# Pairing a minibinder with a strand of an AsnC family regulator

An exposed β-strand poses a particular chemical problem. Its backbone is already hydrogen-bonded to water, so a partner gains little by replacing those bonds unless the surrounding side chains also fit. Here the strand belongs to an AsnC family transcriptional regulator from Paracoccaceae, and it is rich in threonine, with hydrophobic and charged residues nearby. All structures and binding effects described here are computational predictions, and none has been measured.

Target sequence: MRCVFVQFRCQPGKTYEVADAIYDREVVSELYSTSGDFDLIAKVYIPEGEDVGHFLTKRLFDIPGISRTVTTMTFRAF

Starting binder, 71 residues: GRMVANLTPKQRLNAESEIKQFMREMAEKYGDGVDVDVILNFDKDGYAVVTVNFADEYKDDVERLIRLLLQ

A model of the two together, with the target as the first chain:
């Protein structure tokens, strides 16, 4: 299992509904509300061998009320 | 040092594997704890930004990675 971080911008008034839906998809270990350009940040588990973009589209991005996302992957030598 | 590259969706599809291979090669060449960090950000349409932070001694290695990612 790999982990990535996904930030979500939600349509006005939809943040709690989107957060509940994200949790119900059972792919998230942590979910937080944030300030700034995005409303939510999630730590998402990705199965080994799956493309991250395809997995997220299939499991999360169809949730109504999401207007924008950014996915972050990090790489370190240690 | 810091370098930033913008990738198309096609380039992003290969980026994870290229970056993983690069980090493996850096660890093999210089040892564990080499001061290079790579961040890959992408939107749902697949447009991506790669940010690399590195100690200046690794500049040539990082330039090679950037060229590979932009192919």
């Amino acid at each position: 299992m790999r982990c990535v971080f996904v930030q979500f911008r939600c349509q006005p008034g939809k943040t709690y509904e989107v957060a509940d839906a994200i949790y119900d998809r059972e792919v998230v270990s942590e979910l937080y509300s944030t300030s700034g350009d995005f409303d939510l940040i999630a730590k998402v588990y990705i199965p080994e061998g799956e493309d991250v973009g395809h997995f997220l589209t299939k499991r999360l991005f169809d949730i109504p009320g999401i207007s924008r996302t950014v996915t972050t992957m990090t790489f370190r030598a240690f | 040092g810091r370098m930033v590259a913008n990738l198309t969706p096609k380039q992003r599809l290969n980026a994870e594997s290229e970056i993983k291979q690069f980090m493996r090669e850096m660890a093999e060449k210089y040892g564990d704890g080499v001061d290079v960090d790579v961040i890959l950000n992408f939107d749902k349409d697949g447009y991506a930004v790669v940010t690399v932070n590195f100690a200046d001694e690794y500049k040539d290695d990082v330039e090679r990675l950037i060229r590979l990612l932009l192919q």

The binder lays its second strand alongside the target's, with V38, L40 and F42 making backbone hydrogen bonds to target F75, M73 and T71, respectively. Its first helix covers target F75 with E16, I19, K20 and M23, while R12 and E16 form salt bridges to target D51 and R2. Mutations always refer to the binder. Each mutant is compared with the reference, the best design so far, which is initially the starting binder.

## The paired strand and its hydrophobic face

For L40V/F42W, the predicted verdict on binding is strongly unfavorable. In the reference, L40 rests against target M73, and F42 lies among target V52, T71 and M73. The mutant cannot be placed reliably. Valine may leave a gap while tryptophan crowds its neighbors, but their effects cannot be separated.

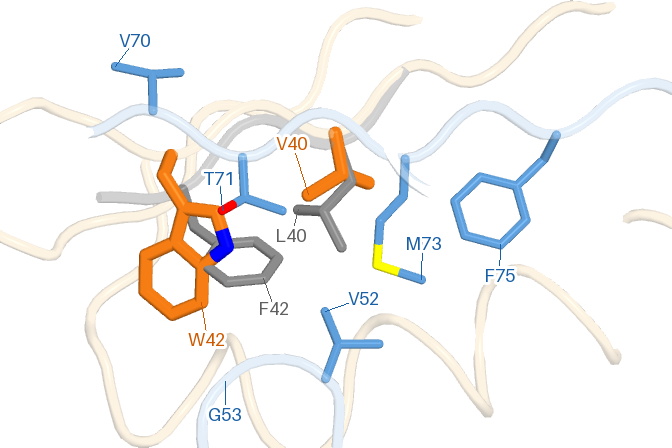
L40V/F42W overlaid on the reference pose, with old side chains gray, new ones orange, and target residues, including V52, T71, M73 and F75, blue. Here and below, any dashes link polar atoms that lie close in one sampled model; the description keeps to bonds found in a majority of the models.

Adding M23Q/F42R should make binding much weaker. M23 normally touches target F75, R76 and A77, so both mutations put polar groups where nonpolar side chains met the target. No dependable complex emerges, perhaps because arginine is costly to bury beside target V52 and M73.

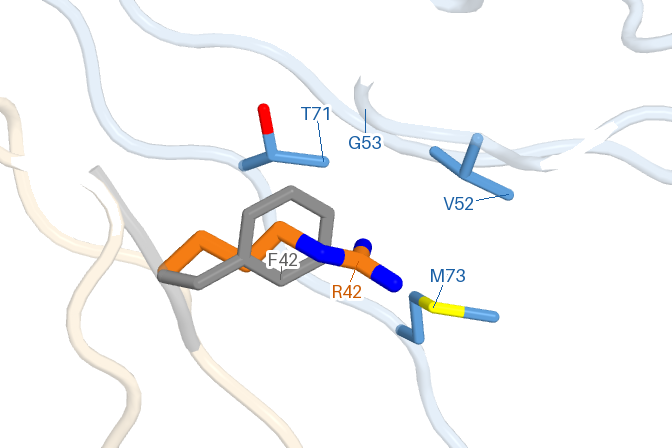
F42R superimposed on the reference pose beside target V52, G53, T71 and M73.

With R12K/L40K built in, the target is expected to find the binder a far looser partner. Lysine keeps the charge that R12 offers target D51, but at position 40 it brings a charge against target M73. I suspect the latter more, although the mutant's docking is too uncertain to tell.

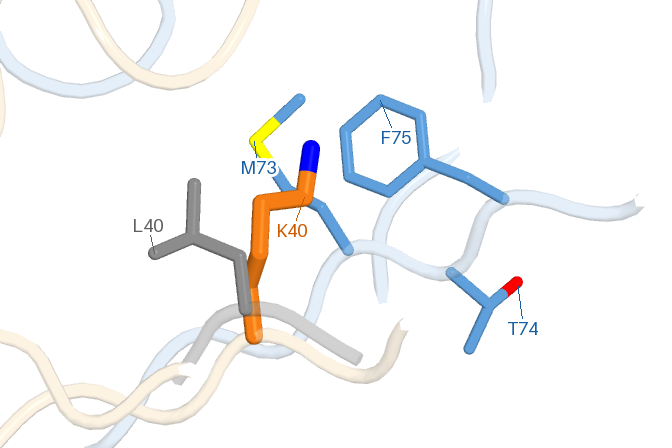
L40K laid onto the reference pose near target M73, T74 and F75.

The binder bearing G33F/I39A is predicted to stick far worse than the reference, with no settled binding mode. G33 only grazes target A77, and I39 brushes target T72, M73 and T74, so the contacts explain little. Losing a flexible loop glycine or a strand-favoring isoleucine could disturb the binder's own fold.

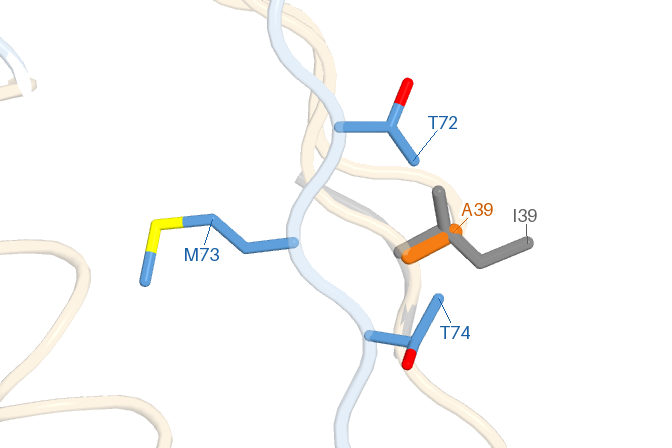
I39A overlaid on the reference pose opposite target T72, M73 and T74.

## Where helix and strand meet the target

For R12A/E16Q, computed affinity is much lower. Alanine cannot replace the salt bridge from R12 to target D51, and glutamine keeps the shape of E16 without its charge attraction to target R2. The binder's position becomes uncertain, suggesting that one or both charge pairs help orient the helix.

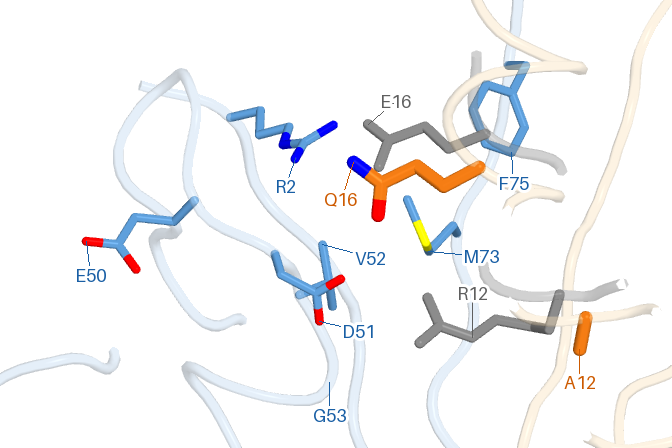
R12A/E16Q with nearby target residues, including R2, D51, M73 and F75.

The modelled verdict on V38W/F42Q is heavily unfavorable, and no convincing interface forms. V38 sits against target F75, where tryptophan may be too bulky. Glutamine, meanwhile, offers an amide to target V52 and M73 in place of the nonpolar ring of F42.

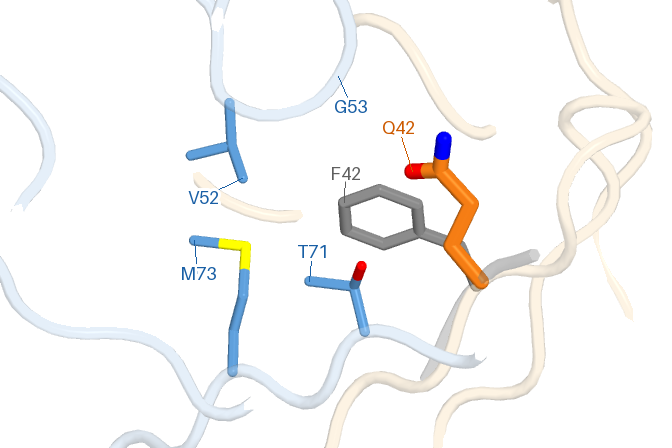
F42Q placed on the reference pose among target V52, G53, T71 and M73.

Introducing R24K/L40F should weaken binding. R24 has no consistent contact with the target and its replacement is conservative, which points tentatively to position 40. A rigid ring may fit against target M73 less well than leucine, though there is no trustworthy pose to confirm it.

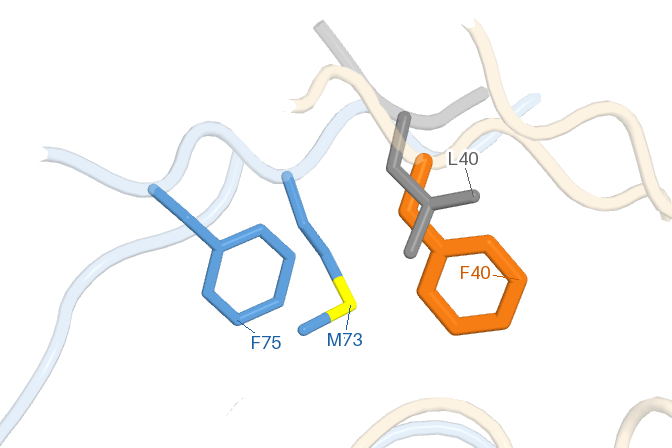
L40F beside target M73 and F75.

If R12V/E16M is engineered in, the target should find a much looser partner. Methionine could in principle preserve the contacts of E16 with target M73 and F75, but neither new residue can pair with target D51 or R2. The complex is again poorly defined, so hydrophobicity seems no substitute for these charges.

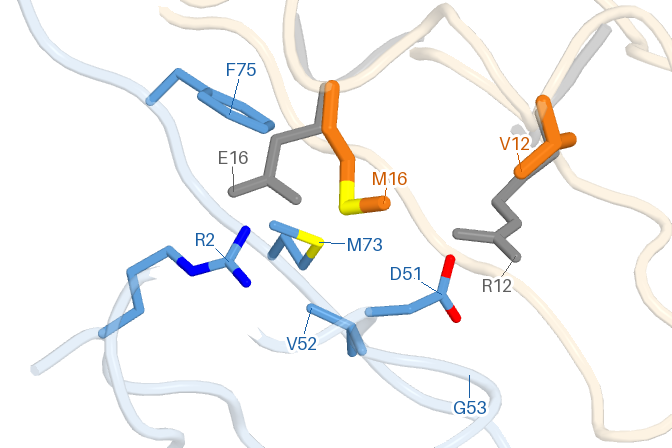
R12V/E16M with surrounding target residues, including R2, D51, M73 and F75.

The V38M/N41T binder is expected to hold the target less well than the reference, and its placement is unresolved. N41 touches target V70 and hydrogen-bonds to target T72, a bond that the shorter threonine may not reach. Methionine could also crowd target F75, where valine fitted.

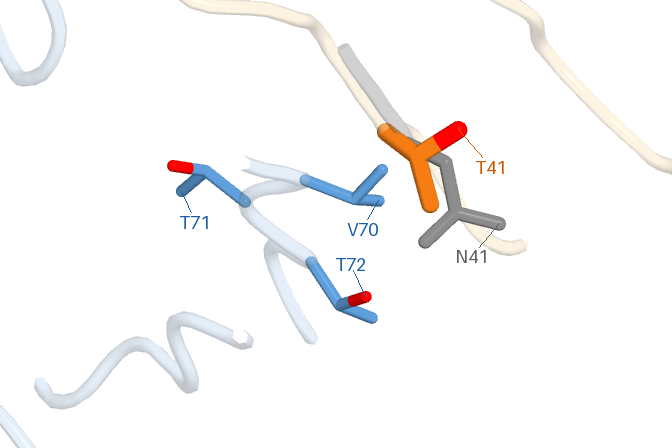
N41T across from target V70, T71 and T72.

Predicted affinity falls with R12N/M23E. Asparagine gives up the salt bridge to target D51, and glutamate puts a carboxylate where methionine met target F75. Target R76 is close enough that one might imagine a compensating charge pair, but no reliable arrangement appears to support that.

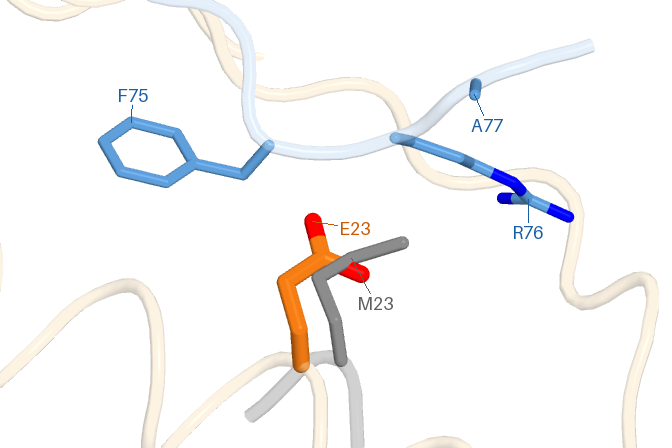
M23E near target F75, R76 and A77.

For K20I/L40E, the computed verdict is strongly unfavorable, with no clear docking geometry. Isoleucine removes a positive charge close to target R2 and might suit target F75, which K20 touches. Any such benefit is probably overwhelmed by the cost of desolvating glutamate against target M73.

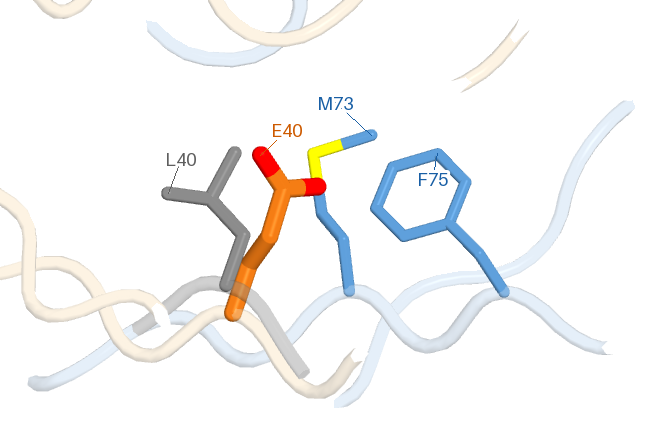
L40E superimposed on the reference pose next to target M73 and F75.

Adding G33M/V38D should loosen binding greatly, and the mutant has no credible bound pose. Aspartate is a poor strand former and a poor replacement for valine against the ring of target F75. Losing the loop glycine near target A77 may contribute too.

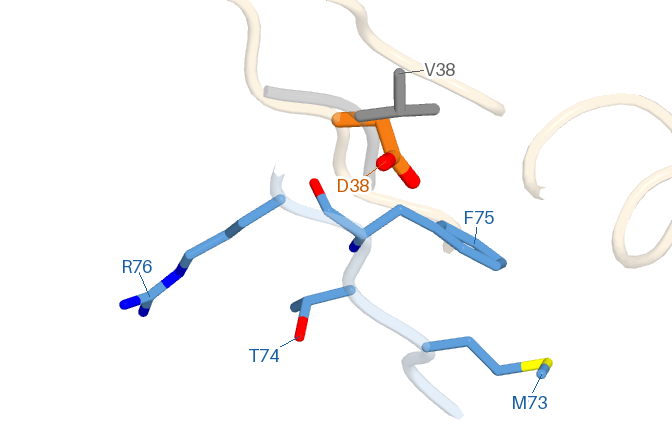
V38D laid onto the reference pose alongside target M73, T74, F75 and R76.

## The ends of the paired strand and their surroundings

With E16V/K44T, the target is predicted to find the binder a looser partner. Valine cannot keep the salt bridge to target R2, and threonine may fall short of target F61, which K44 reaches from its loop. The new contacts cannot be assigned with confidence. The starting binder remains the reference.

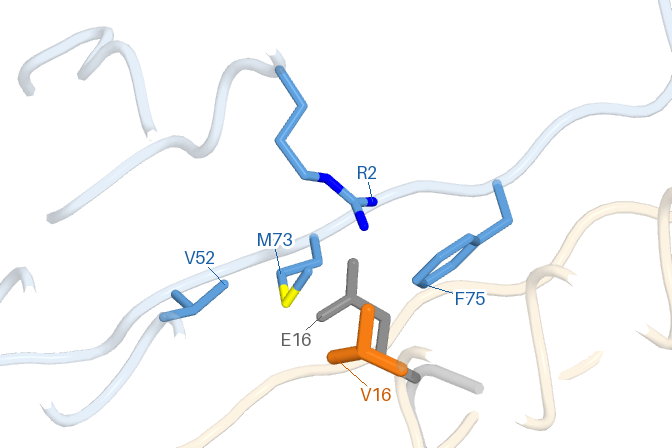
E16V among target R2, V52, M73 and F75.

The binder bearing K20R/F42I is predicted to stick far better than the reference. R20 retains the contact with target F75. I42 keeps the backbone hydrogen bond to target T71 but gives up the ring's contacts with target V52, T71 and M73. Elsewhere, L40 now reaches target F75 and E16 settles against target R2, while M23 loses contact with target R76 and V38 loses its backbone bond to target F75.

These exchanges do not obviously explain so large a gain. A compact, β-branched residue may help the strand seat, or arginine may cover the aromatic ring better. Both mutations are carried forward in the new reference.

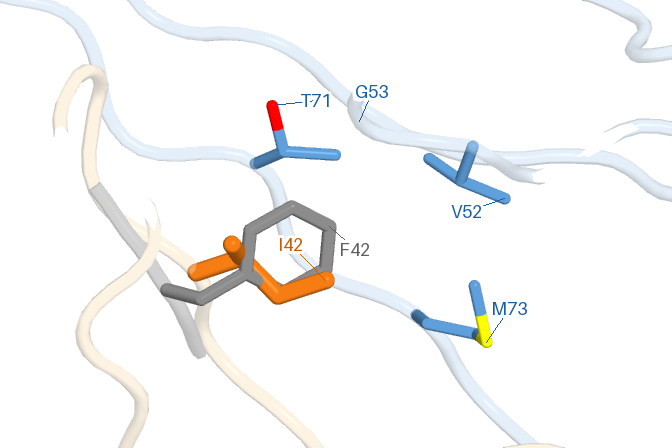
F42I beside target V52, G53, T71 and M73.

Computed affinity is higher with D32P/K44M. In the reference, K44 touches target F61 and T69 and makes a backbone hydrogen bond to the latter. M44 loses that bond but lies against target F61, I66, R68 and T69, a patch that plausibly prefers an uncharged, flexible chain. Where D32 only skimmed target R76, P32 hydrogen-bonds to it through the backbone, perhaps because proline steadies the loop. E16 eases out of its close packing with target R2. Either mutation could supply the gain, and both join the reference.

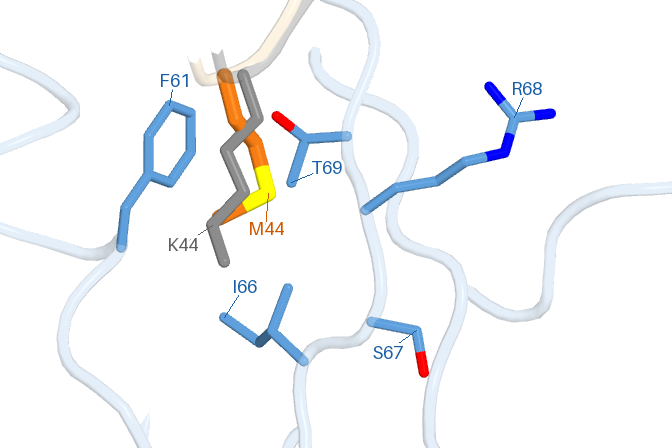
K44M with target F61, I66, S67, R68 and T69.

Looking at D35E/I42F, the predicted verdict is unfavorable. D35 has only a glancing contact with target R76, and E35 has no persistent one. F42 keeps the backbone bond and touches target V52, G53, T71 and M73, while E16 and N41 gain packing against target R2 and T72, respectively. Added contact therefore does not account for the outcome. The result fits a preference for isoleucine at 42, although D35E may share the blame, and the reference is unchanged.

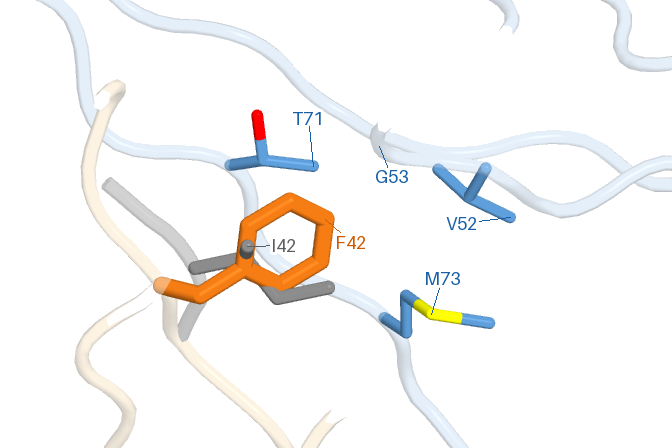
I42F beside target V52, G53, T71 and M73.

## The interface as a whole

The best design is K20R/D32P/F42I/K44M, with a confidently modelled interface and far better predicted binding than the start.

Its sequence: GRMVANLTPKQRLNAESEIRQFMREMAEKYGPGVDVDVILNIDMDGYAVVTVNFADEYKDDVERLIRLLLQ

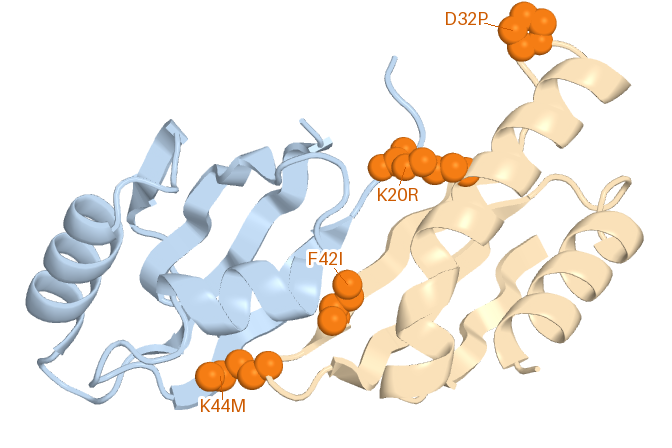
The final complex, with the target pale blue, the binder pale orange, and the side chains that differ from the start as orange spheres.

The predictions favor a binder that pairs its backbone with target T71 and M73 through positions 42 and 40, using moderately sized aliphatic residues along the strand: V38, L40 and I42. Target F75 is the hydrophobic center, surrounded by binder E16, I19, R20, V38 and L40, and R20 is accommodated despite lying near the like charge of target R2. Around this center, the favored design keeps arginine at 12 for target D51, glutamate at 16 for target R2, and asparagine at 41 for target T72. Its loops offer methionine at 44 to the patch around target F61, and the backbone of P32 and V34 to target R76, which binder M23 also touches.

Because the mutations came in pairs, each single-residue preference is an inference. Taken together, the predictions argue against charged or bulky aromatic side chains at 38, 40 and 42, against polar replacements for M23, and against giving up the helix's salt bridges.